# Reading a Nanobody Interface, One Mutation at a Time

The target is an addiction module antitoxin from Cyanophyceae, possibly one domain of a longer protein. Antitoxins of this kind typically neutralise a partner toxin made by the same cell. The binder is a nanobody of 125 residues. In both chains, residues are numbered in sequence from the first one shown, not by an antibody numbering scheme.

Target sequence: MVEIRFTEPFRKRIKKLAKRYRSIQKDIAPIIKQLQEGILIGEQITDIKATVFKVRAKNSDIPSGKSGGYRLIYQVISPTLILLLVIYAKSDQITISSTEIKRLIQETFNQ

Starting binder sequence: QVQLVETGGGLVQAGGSLRLSCAASGRTISKYVMAWFRQAPGTEREFVALIFNTGLAFYADSVKGRFVISRDNDKNMAYLQMNSLKSEDTAIYYCGAARPDGLGFRRIPSDYDYWGQGTQVTVSS

This is the structural model for those sequences.
């Protein structure tokens, strides 16, 4: 089993999103389960030296066919450890830059 | 379209070393996950080692501390340094490549999009 560690930036973001989207925990649970099983779902961000993936999650609190769901960014640290770096709703933010991802990685190391 | 060719297999005494090479052509492998699998007669192809484009490497428990996977993206190559070889390491070794947008942990053969023909490694006691 793989340890899934929720970073402080991730926790802050999910807490904020949960105020608007009551089902967010239910919507991300399948992703967390797959990661715990060692299934590296999503697309790797290859222009960053760290091993980082972006994965899409549905947002069941918005109408079908509207904005995309959530985007979850995670980092593979070892065969047994994954860090959840950031989550955002596509309706709030179209994308996240490599610079921002690098900054989040650095902040996690300094904790 | 990626073509993979393994070289470096052969006969070696137990305790010895071999270095396998995987040459890729058709496309750069700089963004791909590269891996080595092996297959002994009567068994399924089993995971040996993988290396992400970032250099992060994972190993099967049976080879940890003895094998080292590496890559040279400029030469479009992946390598497997095999040390302290045992008779149970005897197998056909396959190089595999997986696109970065693929699914899975990359430890199962179906997670890989391209394969080489294999190279035989035989460890005598």
């Amino acid at each position: 089993m793989v340890e899934i560690r929720f970073t402080e930036p991730f926790r802050k973001r999910i807490k904020k999103l949960a105020k608007r989207y009551r089902s967010i925990q239910k919507d991300i649970a399948p992703i967390i389960k797959q990661l715990q099983e060692g299934i590296l779902i999503g697309e790797q961000i290859t222009d960053i030296k760290a091993t980082v993936f972006k994965v899409r999650a549905k947002n069941s609190d918005i109408p079908s066919g509207k904005s995309g769901g959530y985007r979850l960014i995670y980092q593979v640290i070892s065969p047994t450890l994954i860090l959840l770096l950031v989550i955002y709703a596509k309706s709030d933010q179209i994308t996240i830059s490599s610079t921002e991802i690098k900054r989040l990685i650095q902040e996690t190391f300094n904790q | 379209q990626v073509q993979l060719v393994e070289t470096g297999g052969g006969l070696v005494q137990a305790g010895g070393s071999l270095r396998l090479s995987c040459a890729a052509s058709g496309r750069t492998i700089s963004k791909y996950v590269m891996a080595w699998f092996r297959q002994a007669p009567g068994t399924e192809r089993e995971f040996v080692a993988l290396i992400f484009n970032t250099g992060l490497a994972f190993y099967a428990d049976s080879v940890k501390g003895r094998f080292v996977i590496s890559r040279d993206n400029d030469k479009n190559m992946a390598y497997l340094q095999m040390n302290s070889l045992k008779s149970e390491d005897t197998a056909i070794y396959y190089c595999g490549a997986a696109r970065p947008d693929g699914l899975g942990f990359r430890r199962i053969p179906s997670d890989y999009d391209y394969w080489g023909q294999g190279t035989q490694v035989t460890v005598s006691s």

The site on the target is built mostly from loops. One stretch runs from Gly38 to Gln44, another from Thr46 to Thr51, and the strand residues Phe53, Val76 and Ser78 lie alongside, with Pro79 just beyond. It is a mixed surface: Leu40, Phe53, Val76 and Pro79 are nonpolar, Gln44 and Thr51 can hydrogen-bond, and Glu43 and Lys49 carry charge.

The starting binder meets this surface chiefly through CDR2 and CDR3. In CDR2, Phe52, Leu56 and Phe58 supply nonpolar contacts, while Asn53 and Thr54 form hydrogen bonds. In CDR3, Pro100 and Gly104 make backbone hydrogen bonds to the target, and Asp101 rests against Glu43. Lys31, in CDR1, touches Thr46.

The structures and the effects on binding are all computed, the latter from a structure prediction model's scoring of the interface; nothing here has been measured. Each candidate below is compared with the parent sequence, meaning the best design so far.

## 1. Leu56Asp

Leu56 sits in CDR2 of the binder, where its nonpolar side chain lies against Thr51 and Val76 of the target. The mutation replaces it with a shorter, negatively charged residue.

Given Leu56Asp, the variant is expected to fall short of the parent sequence in binding the target, and the parent is kept. The model does not settle on a reliable placement for this candidate, so no new contacts can be read. A likely reason is that a charged group is a poor partner for nonpolar Val76.

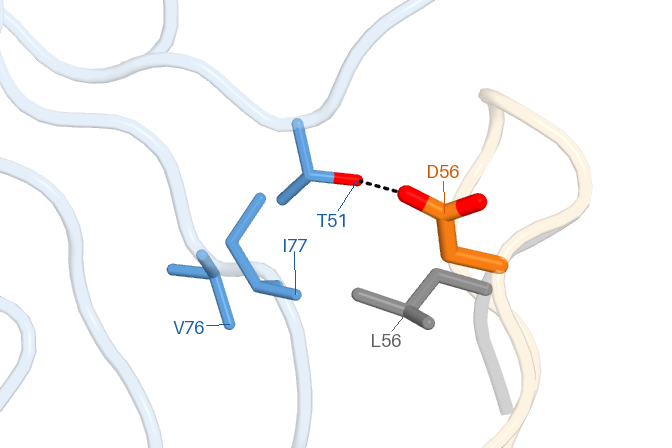
Leu56Asp in close-up, with the old side chain in gray, the new one in orange, and target residues Thr51, Val76 and Ile77 in blue. Dashes in these pictures mark polar contacts in a single prediction; the text goes by what most predictions agree on, which may be fewer bonds.

## 2. Phe52Leu

Phe52, also in CDR2, rests against Leu40, Thr51 and Phe53 of the target. Leucine keeps the nonpolar character but is smaller and has no aromatic ring.

Regarding the target, the Phe52Leu variant is predicted to be a worse binder than the parent sequence, which stays as it was. Again the modelled interface is too uncertain to yield contacts. The inference is that leucine covers less of this nonpolar patch than the broad phenylalanine ring does.

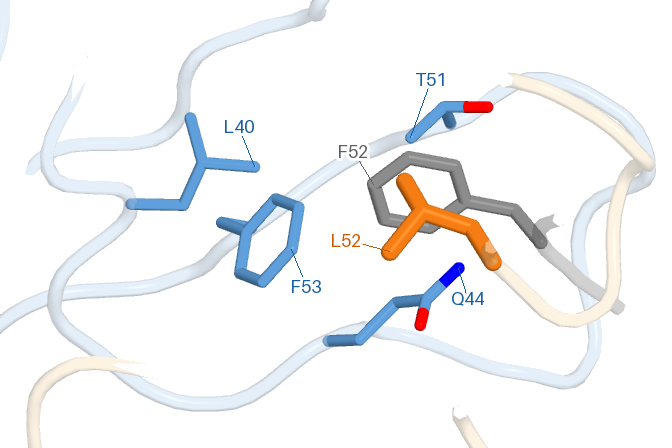
Phe52Leu in close-up, with target residues Leu40, Gln44, Thr51 and Phe53.

## 3. Ile108Pro

Ile108 lies late in CDR3 and has no lasting contact with the target. Proline in its place restricts the backbone.

The Ile108Pro variant is likely to bind the target far more avidly than the parent sequence, according to the model, and it becomes the new parent. Pro108 does not touch the target either, but the pose shifts around it. Pro100 now leans on Gln44 and Phe53, giving up its backbone hydrogen bond to Gln44 and its contact with Thr46. Gly102 gains a backbone hydrogen bond with Leu40, while Phe52 loses its contact with Phe53. The effect is therefore indirect; proline may favor a CDR3 shape that suits the site, though the contacts alone do not prove it.

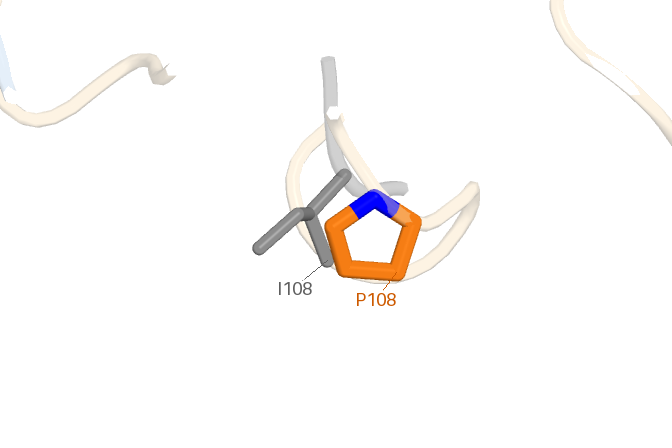
Ile108Pro in close-up, with no target residue near enough to be drawn.

## 4. Leu56Gln

This candidate returns to Leu56, which still touches Thr51 and Val76 in the new parent. Glutamine is similar in size to leucine but polar, and it carries no charge.

Introducing Leu56Gln is predicted to lower binding to the target sharply, so the parent sequence stands. No trustworthy arrangement emerges from which to read contacts. As with aspartate here, the probable cause is polarity: neither side chain replaces leucine's nonpolar contact with Val76.

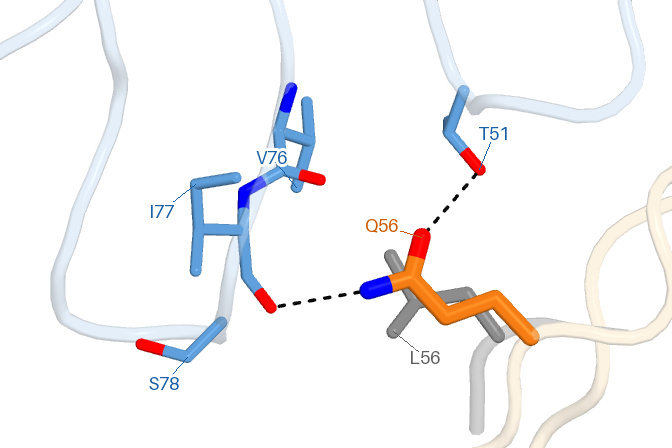
Leu56Gln in close-up, with target residues Thr51, Val76, Ile77 and Ser78.

## 5. Gly102Phe

Gly102 is in CDR3. It has no side chain, and it meets the target through a backbone hydrogen bond with Leu40. The mutation adds a large aromatic group.

Given Gly102Phe, the variant is expected to fall short of the parent sequence in binding the target, and it is not carried forward. Phe102 does lie against Leu40, and Phe52 regains its contact with Phe53 of the target, but the backbone hydrogen bond is gone. The added bulk probably disturbs the close backbone approach, and the extra nonpolar contact does not appear to make up for it.

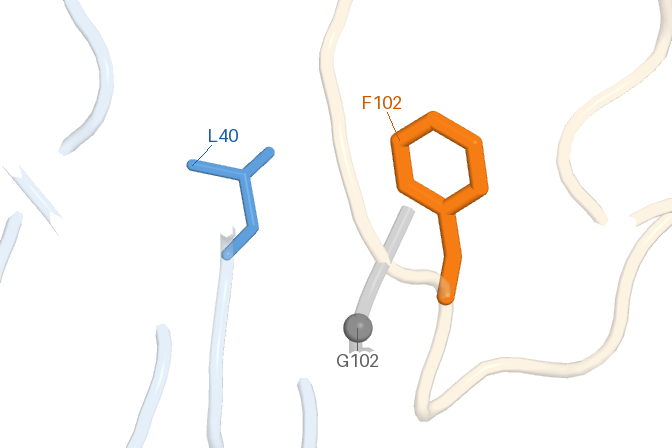
Gly102Phe in close-up, with the old binder laid onto the new pose and target residue Leu40 shown.

## 6. Phe58Met

Phe58 closes the CDR2 side of the interface, resting on Ser78 and Pro79 of the target. Methionine is also nonpolar, but flexible and without a ring.

Regarding the target, the Phe58Met variant is predicted to be a worse binder than the parent sequence, which is retained. Met58 keeps the contact with Pro79 but loses the one with Ser78. The likely explanation is that a flexible chain covers this surface less well than a flat aromatic ring.

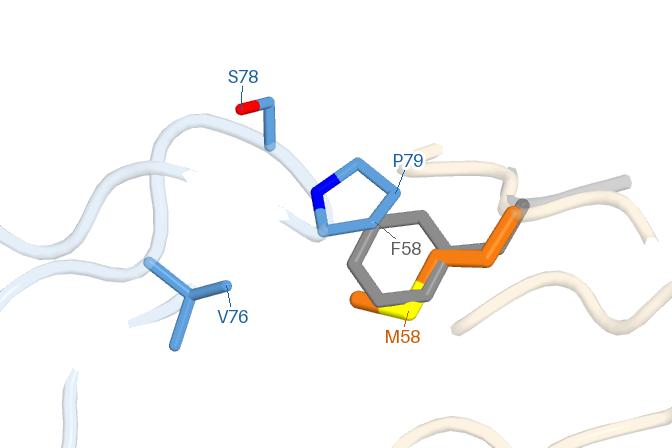
Phe58Met in close-up, with target residues Val76, Ser78 and Pro79.

## 7. Asn53Tyr

Asn53, in CDR2, makes a hydrogen bond to Gln44 of the target. Tyrosine can also form hydrogen bonds, but it is much larger and aromatic.

The Asn53Tyr variant is likely to bind the target less avidly than the parent sequence, by the model's estimate, so the parent does not change. This happens despite a rich set of new contacts: Tyr53 lies against Gln44 and Thr46, and its side chain hydrogen-bonds to the backbone of Ile45, Thr46 and Ile48. Lys31 and Phe52 gain contacts too, and Pro100 regains its backbone hydrogen bond to Gln44. Elsewhere in CDR3, however, Gly102 and Leu103 both lose backbone hydrogen bonds with Leu40, and Pro100 leaves Phe53. It may be that the larger side chain finds room only at the expense of CDR3.

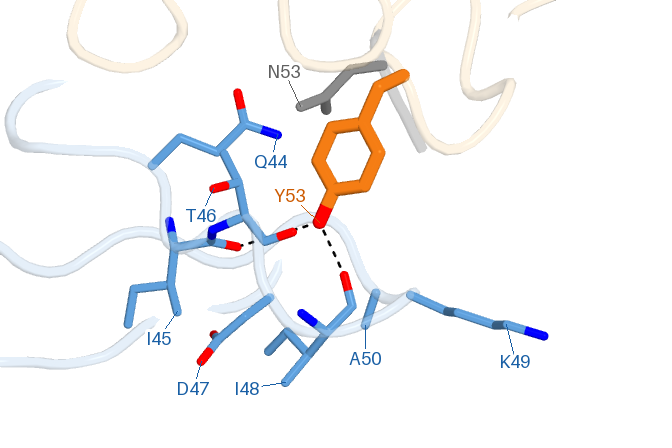
Asn53Tyr in close-up, with target residues Gln44 to Ala50.

## 8. Asn53Arg

At the same position, still hydrogen-bonded to Gln44 in the parent, the next mutation brings in arginine, which is long and positively charged.

Introducing Asn53Arg is predicted to lower binding to the target by a large margin, and the parent sequence is kept. The modelled pose is too unsure to show what Arg53 would touch. Size is a plausible cause, since arginine and tyrosine are both much bulkier than asparagine.

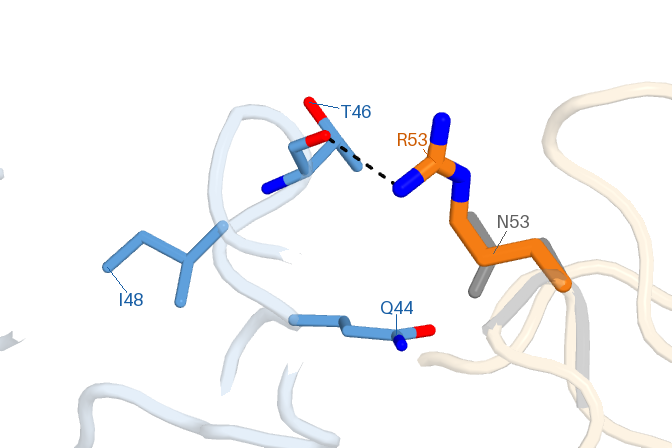
Asn53Arg in close-up, with target residues Gln44, Thr46 and Ile48.

## 9. Phe105Leu

Phe105, in CDR3, touches Val2, Gly38, Leu40, Val76 and Pro79 of the target, and its backbone hydrogen-bonds with that of Gly38. Leucine is smaller but still nonpolar.

Given Phe105Leu, the variant is expected to surpass the parent sequence in binding the target, and the mutation is carried forward. Leu105 keeps the backbone hydrogen bond and the contacts with Gly38, Leu40 and Pro79, but gives up those with Val2 and Val76. A count of contacts would not foretell this gain; perhaps the smaller nonpolar side chain simply fits the space better.

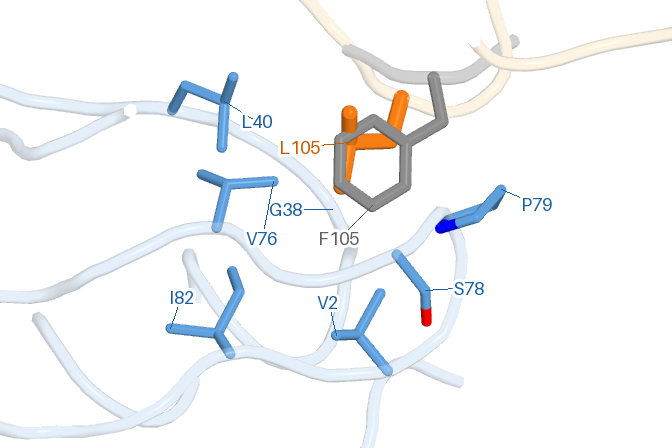
Phe105Leu in close-up, with target residues Val2, Gly38, Leu40, Val76, Ser78, Pro79 and Ile82.

## 10. Thr28Ser

Thr28 is in CDR1 and makes no lasting contact with the target. Serine differs from it only by the loss of a methyl group.

Regarding the target, the Thr28Ser variant is predicted to be about as good a binder as the parent sequence, which is left unchanged. Ser28 has no lasting contact either. A small change away from the interface would be expected to matter little.

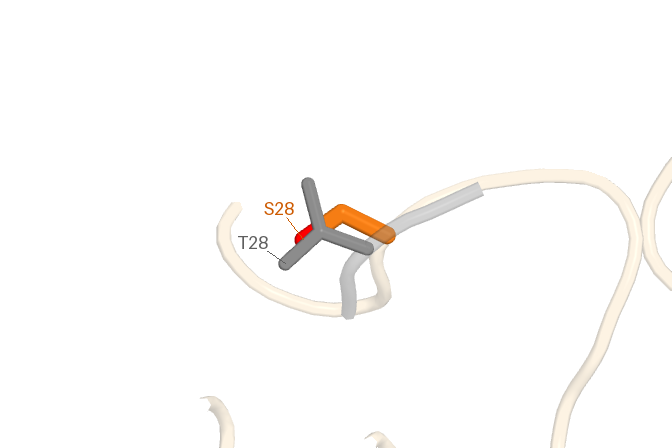
Thr28Ser in close-up, with no target residue near enough to be drawn.

## 11. Phe58Gln

In the current parent, Phe58 touches Val76 as well as Ser78 and Pro79. Glutamine removes the ring and introduces a polar group.

The Phe58Gln variant is likely to bind the target far less avidly than the parent sequence, the model suggests, and the parent remains. No dependable placement is available to show new contacts. Methionine at this position also falls short in prediction, which fits a need for the aromatic ring; glutamine's polarity probably adds to the cost.

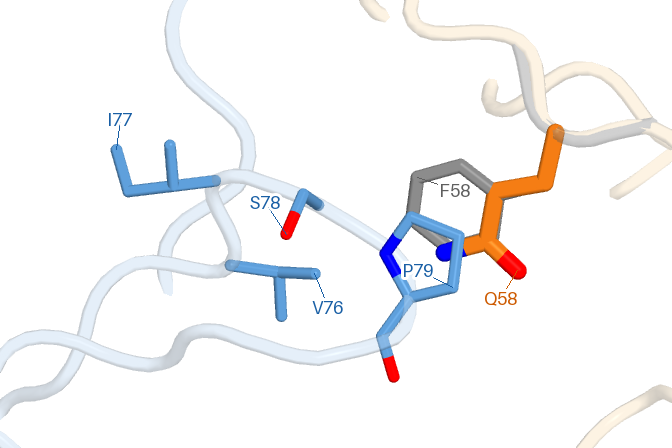
Phe58Gln in close-up, laid onto the earlier design's pose, with target residues Val76, Ile77, Ser78 and Pro79.

## 12. Asp101Arg

Asp101, in CDR3, lies against Glu43 of the target, so two negatively charged residues are neighbors. Arginine reverses the charge on the binder's side.

Introducing Asp101Arg is predicted to leave binding to the target about the same, and the parent sequence keeps its aspartate. Arg101 still rests against Glu43 and now forms a salt bridge with it, as opposite charges allow. Why this brings no predicted gain is not clear from the contacts.

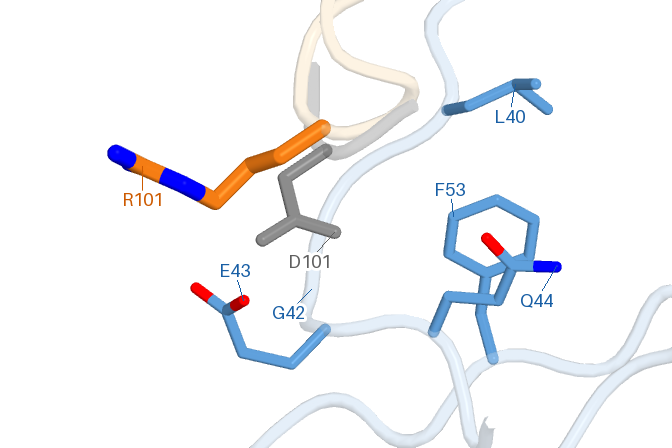
Asp101Arg in close-up, with target residues Leu40, Gly42, Glu43, Gln44 and Phe53.

## 13. Thr54Trp

Thr54, in CDR2, sits against Lys49, Ala50 and Thr51 of the target and hydrogen-bonds to Thr51. Tryptophan is far larger and lacks threonine's hydroxyl group.

Given Thr54Trp, the variant is expected to fall well short of the parent sequence in binding the target, so the mutation is dropped. The model offers no firm pose. The loss of the hydroxyl, and with it the hydrogen bond to Thr51, is one likely reason.

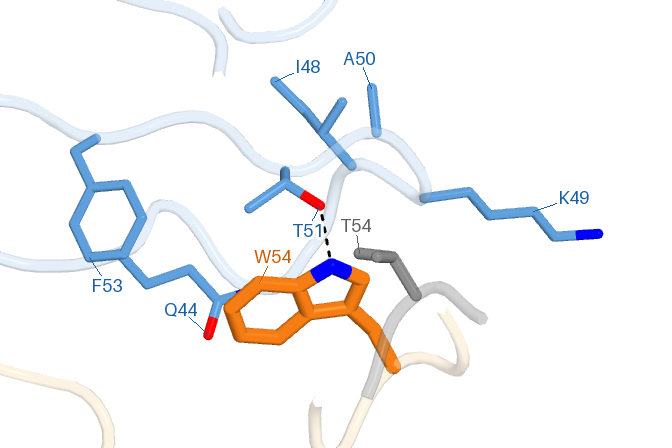
Thr54Trp in close-up, with target residues Gln44, Ile48, Lys49, Ala50, Thr51 and Phe53.

## 14. Phe52Gly

Phe52 now touches Leu40 and Thr51 of the target. Glycine removes the side chain altogether.

Regarding the target, the Phe52Gly variant is predicted to be a much worse binder than the parent sequence, which is kept. The interface cannot be modelled with confidence. With no side chain, glycine cannot supply the nonpolar contact, which agrees with the smaller predicted loss for leucine at this position.

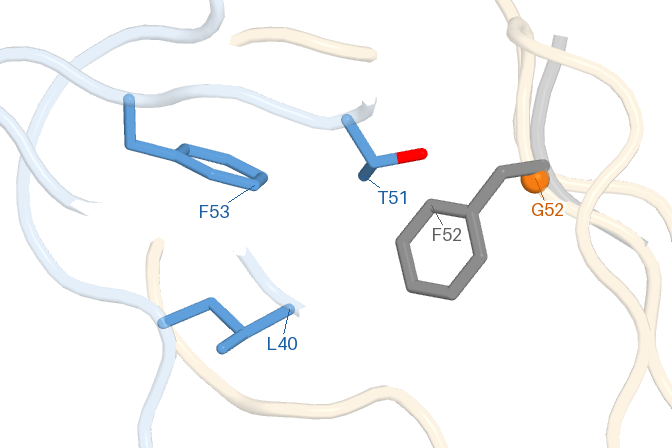
Phe52Gly in close-up, laid onto the earlier design's pose, with target residues Leu40, Thr51 and Phe53.

## 15. Thr54Ile

Thr54 has the same contacts as before, including the hydrogen bond to Thr51 of the target. Isoleucine is much closer to threonine in size than tryptophan is, but it is wholly nonpolar.

The Thr54Ile variant is likely to bind the target far less avidly than the parent sequence, in the model's view, and the parent stands. Its contacts cannot be read with any assurance. Since isoleucine also lacks the hydroxyl, the result supports the idea that the hydrogen bond matters, and that size alone is not the issue.

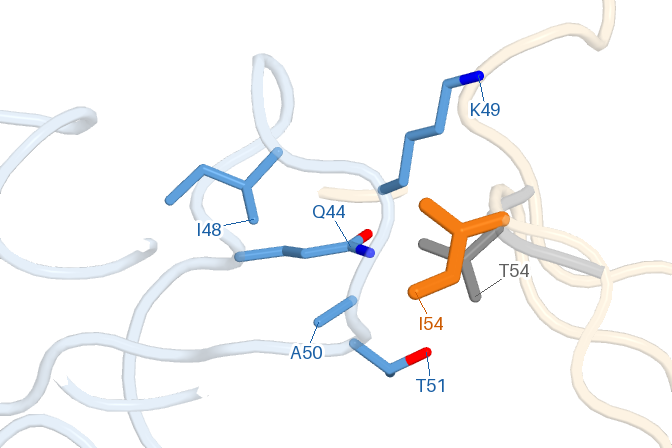
Thr54Ile in close-up, laid onto the earlier design's pose, with target residues Gln44, Ile48, Lys49, Ala50 and Thr51.

## 16. Gly104Ser

Gly104, in CDR3, makes only marginal contact with Gly38 of the target in the current parent. Serine adds a small polar side chain.

Introducing Gly104Ser is predicted to raise binding to the target, and the variant becomes the new parent sequence. Ser104 grazes Ile39 as well as Gly38. So slight a change in contact does not really explain the gain; all that can be said is that a small side chain seems to be accommodated here.

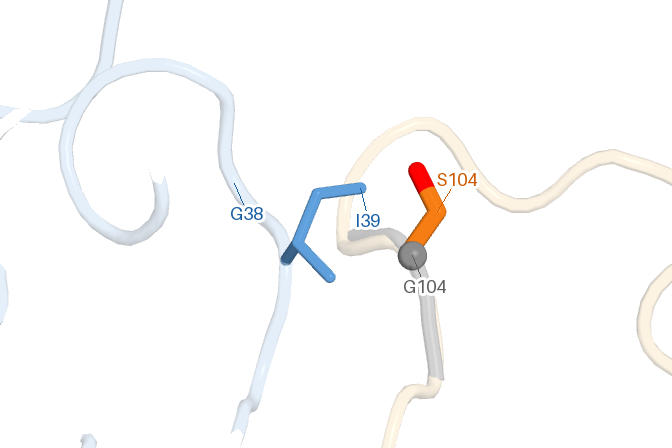
Gly104Ser in close-up, with target residues Gly38 and Ile39.

## 17. Gly102Asp

Gly102 still holds its backbone hydrogen bond with Leu40 of the target. Aspartate adds a modest side chain with a negative charge.

Given Gly102Asp, the variant is expected to fall far short of the parent sequence in binding the target, and the parent is unchanged. Asp102 has no lasting contact with the target, and the hydrogen bond to Leu40 disappears. Asp101 also loses touch with Glu43, while Leu105 gains a contact with Val76. Phenylalanine at this position loses the same hydrogen bond, so any side chain here may hinder the backbone contact.

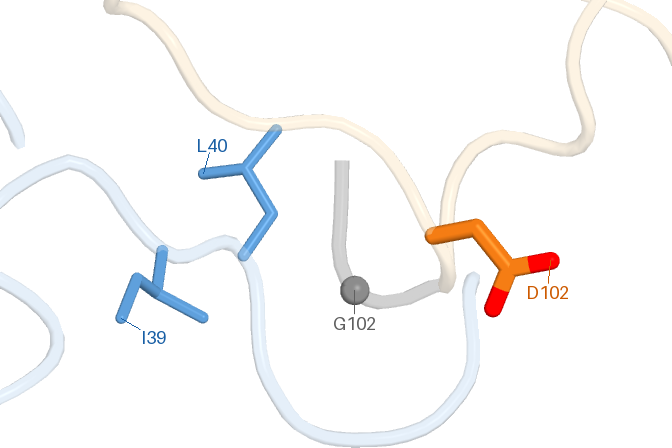
Gly102Asp in close-up, with target residues Ile39 and Leu40.

## The final design

The best design overall is the starting nanobody with Ile108Pro + Phe105Leu + Gly104Ser. It is predicted to bind far better than the starting binder, with a confidently modelled interface.

Final binder sequence: QVQLVETGGGLVQAGGSLRLSCAASGRTISKYVMAWFRQAPGTEREFVALIFNTGLAFYADSVKGRFVISRDNDKNMAYLQMNSLKSEDTAIYYCGAARPDGLSLRRPPSDYDYWGQGTQVTVSS

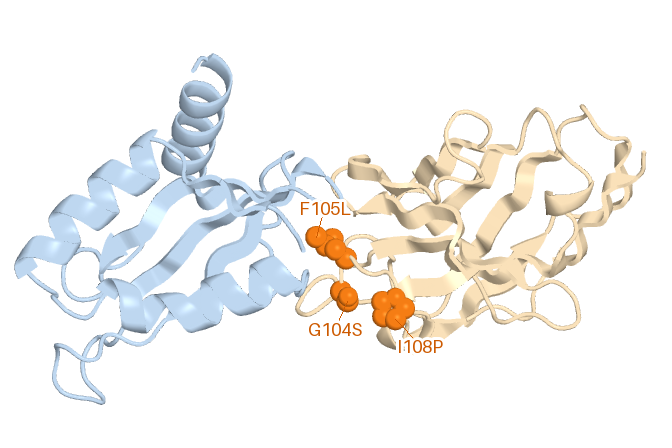
The whole final complex, with the target in pale blue, the binder in pale orange, and the side chains that differ from the start as orange spheres.

## What this target wants from a binder

The predictions favor a CDR2 that keeps its nonpolar side chains. At position 52 they favor phenylalanine, facing Leu40 and Thr51 of the target, over leucine and especially over glycine. At position 58 they favor an aromatic ring against Val76, Ser78 and Pro79, with methionine a poorer substitute and glutamine a much poorer one. At position 56 leucine suits Thr51 and Val76, and polar or charged replacements are best avoided.

Between these anchors, the predictions favor small polar residues. Asparagine at 53 reaches Gln44, and both larger replacements lose out, even tyrosine with its many new contacts. Threonine at 54 reaches Thr51, and both replacements without a hydroxyl are predicted to be costly.

In CDR3, glycine at 102 appears to let the backbone meet Leu40, so side chains there are best avoided. Leucine is preferred to phenylalanine at 105, and serine to glycine at 104, though the contacts explain neither preference well. Proline at 108 brings the one large predicted gain without touching the target, a reminder that loop shape can matter as much as direct contact. Position 101 seems tolerant: aspartate and arginine come out about equal beside Glu43.

Pro100, Leu103 and Arg106 also take part in the final interface, Arg106 through a side-chain hydrogen bond to the backbone of Glu37, but no mutation tests them, so their importance remains open.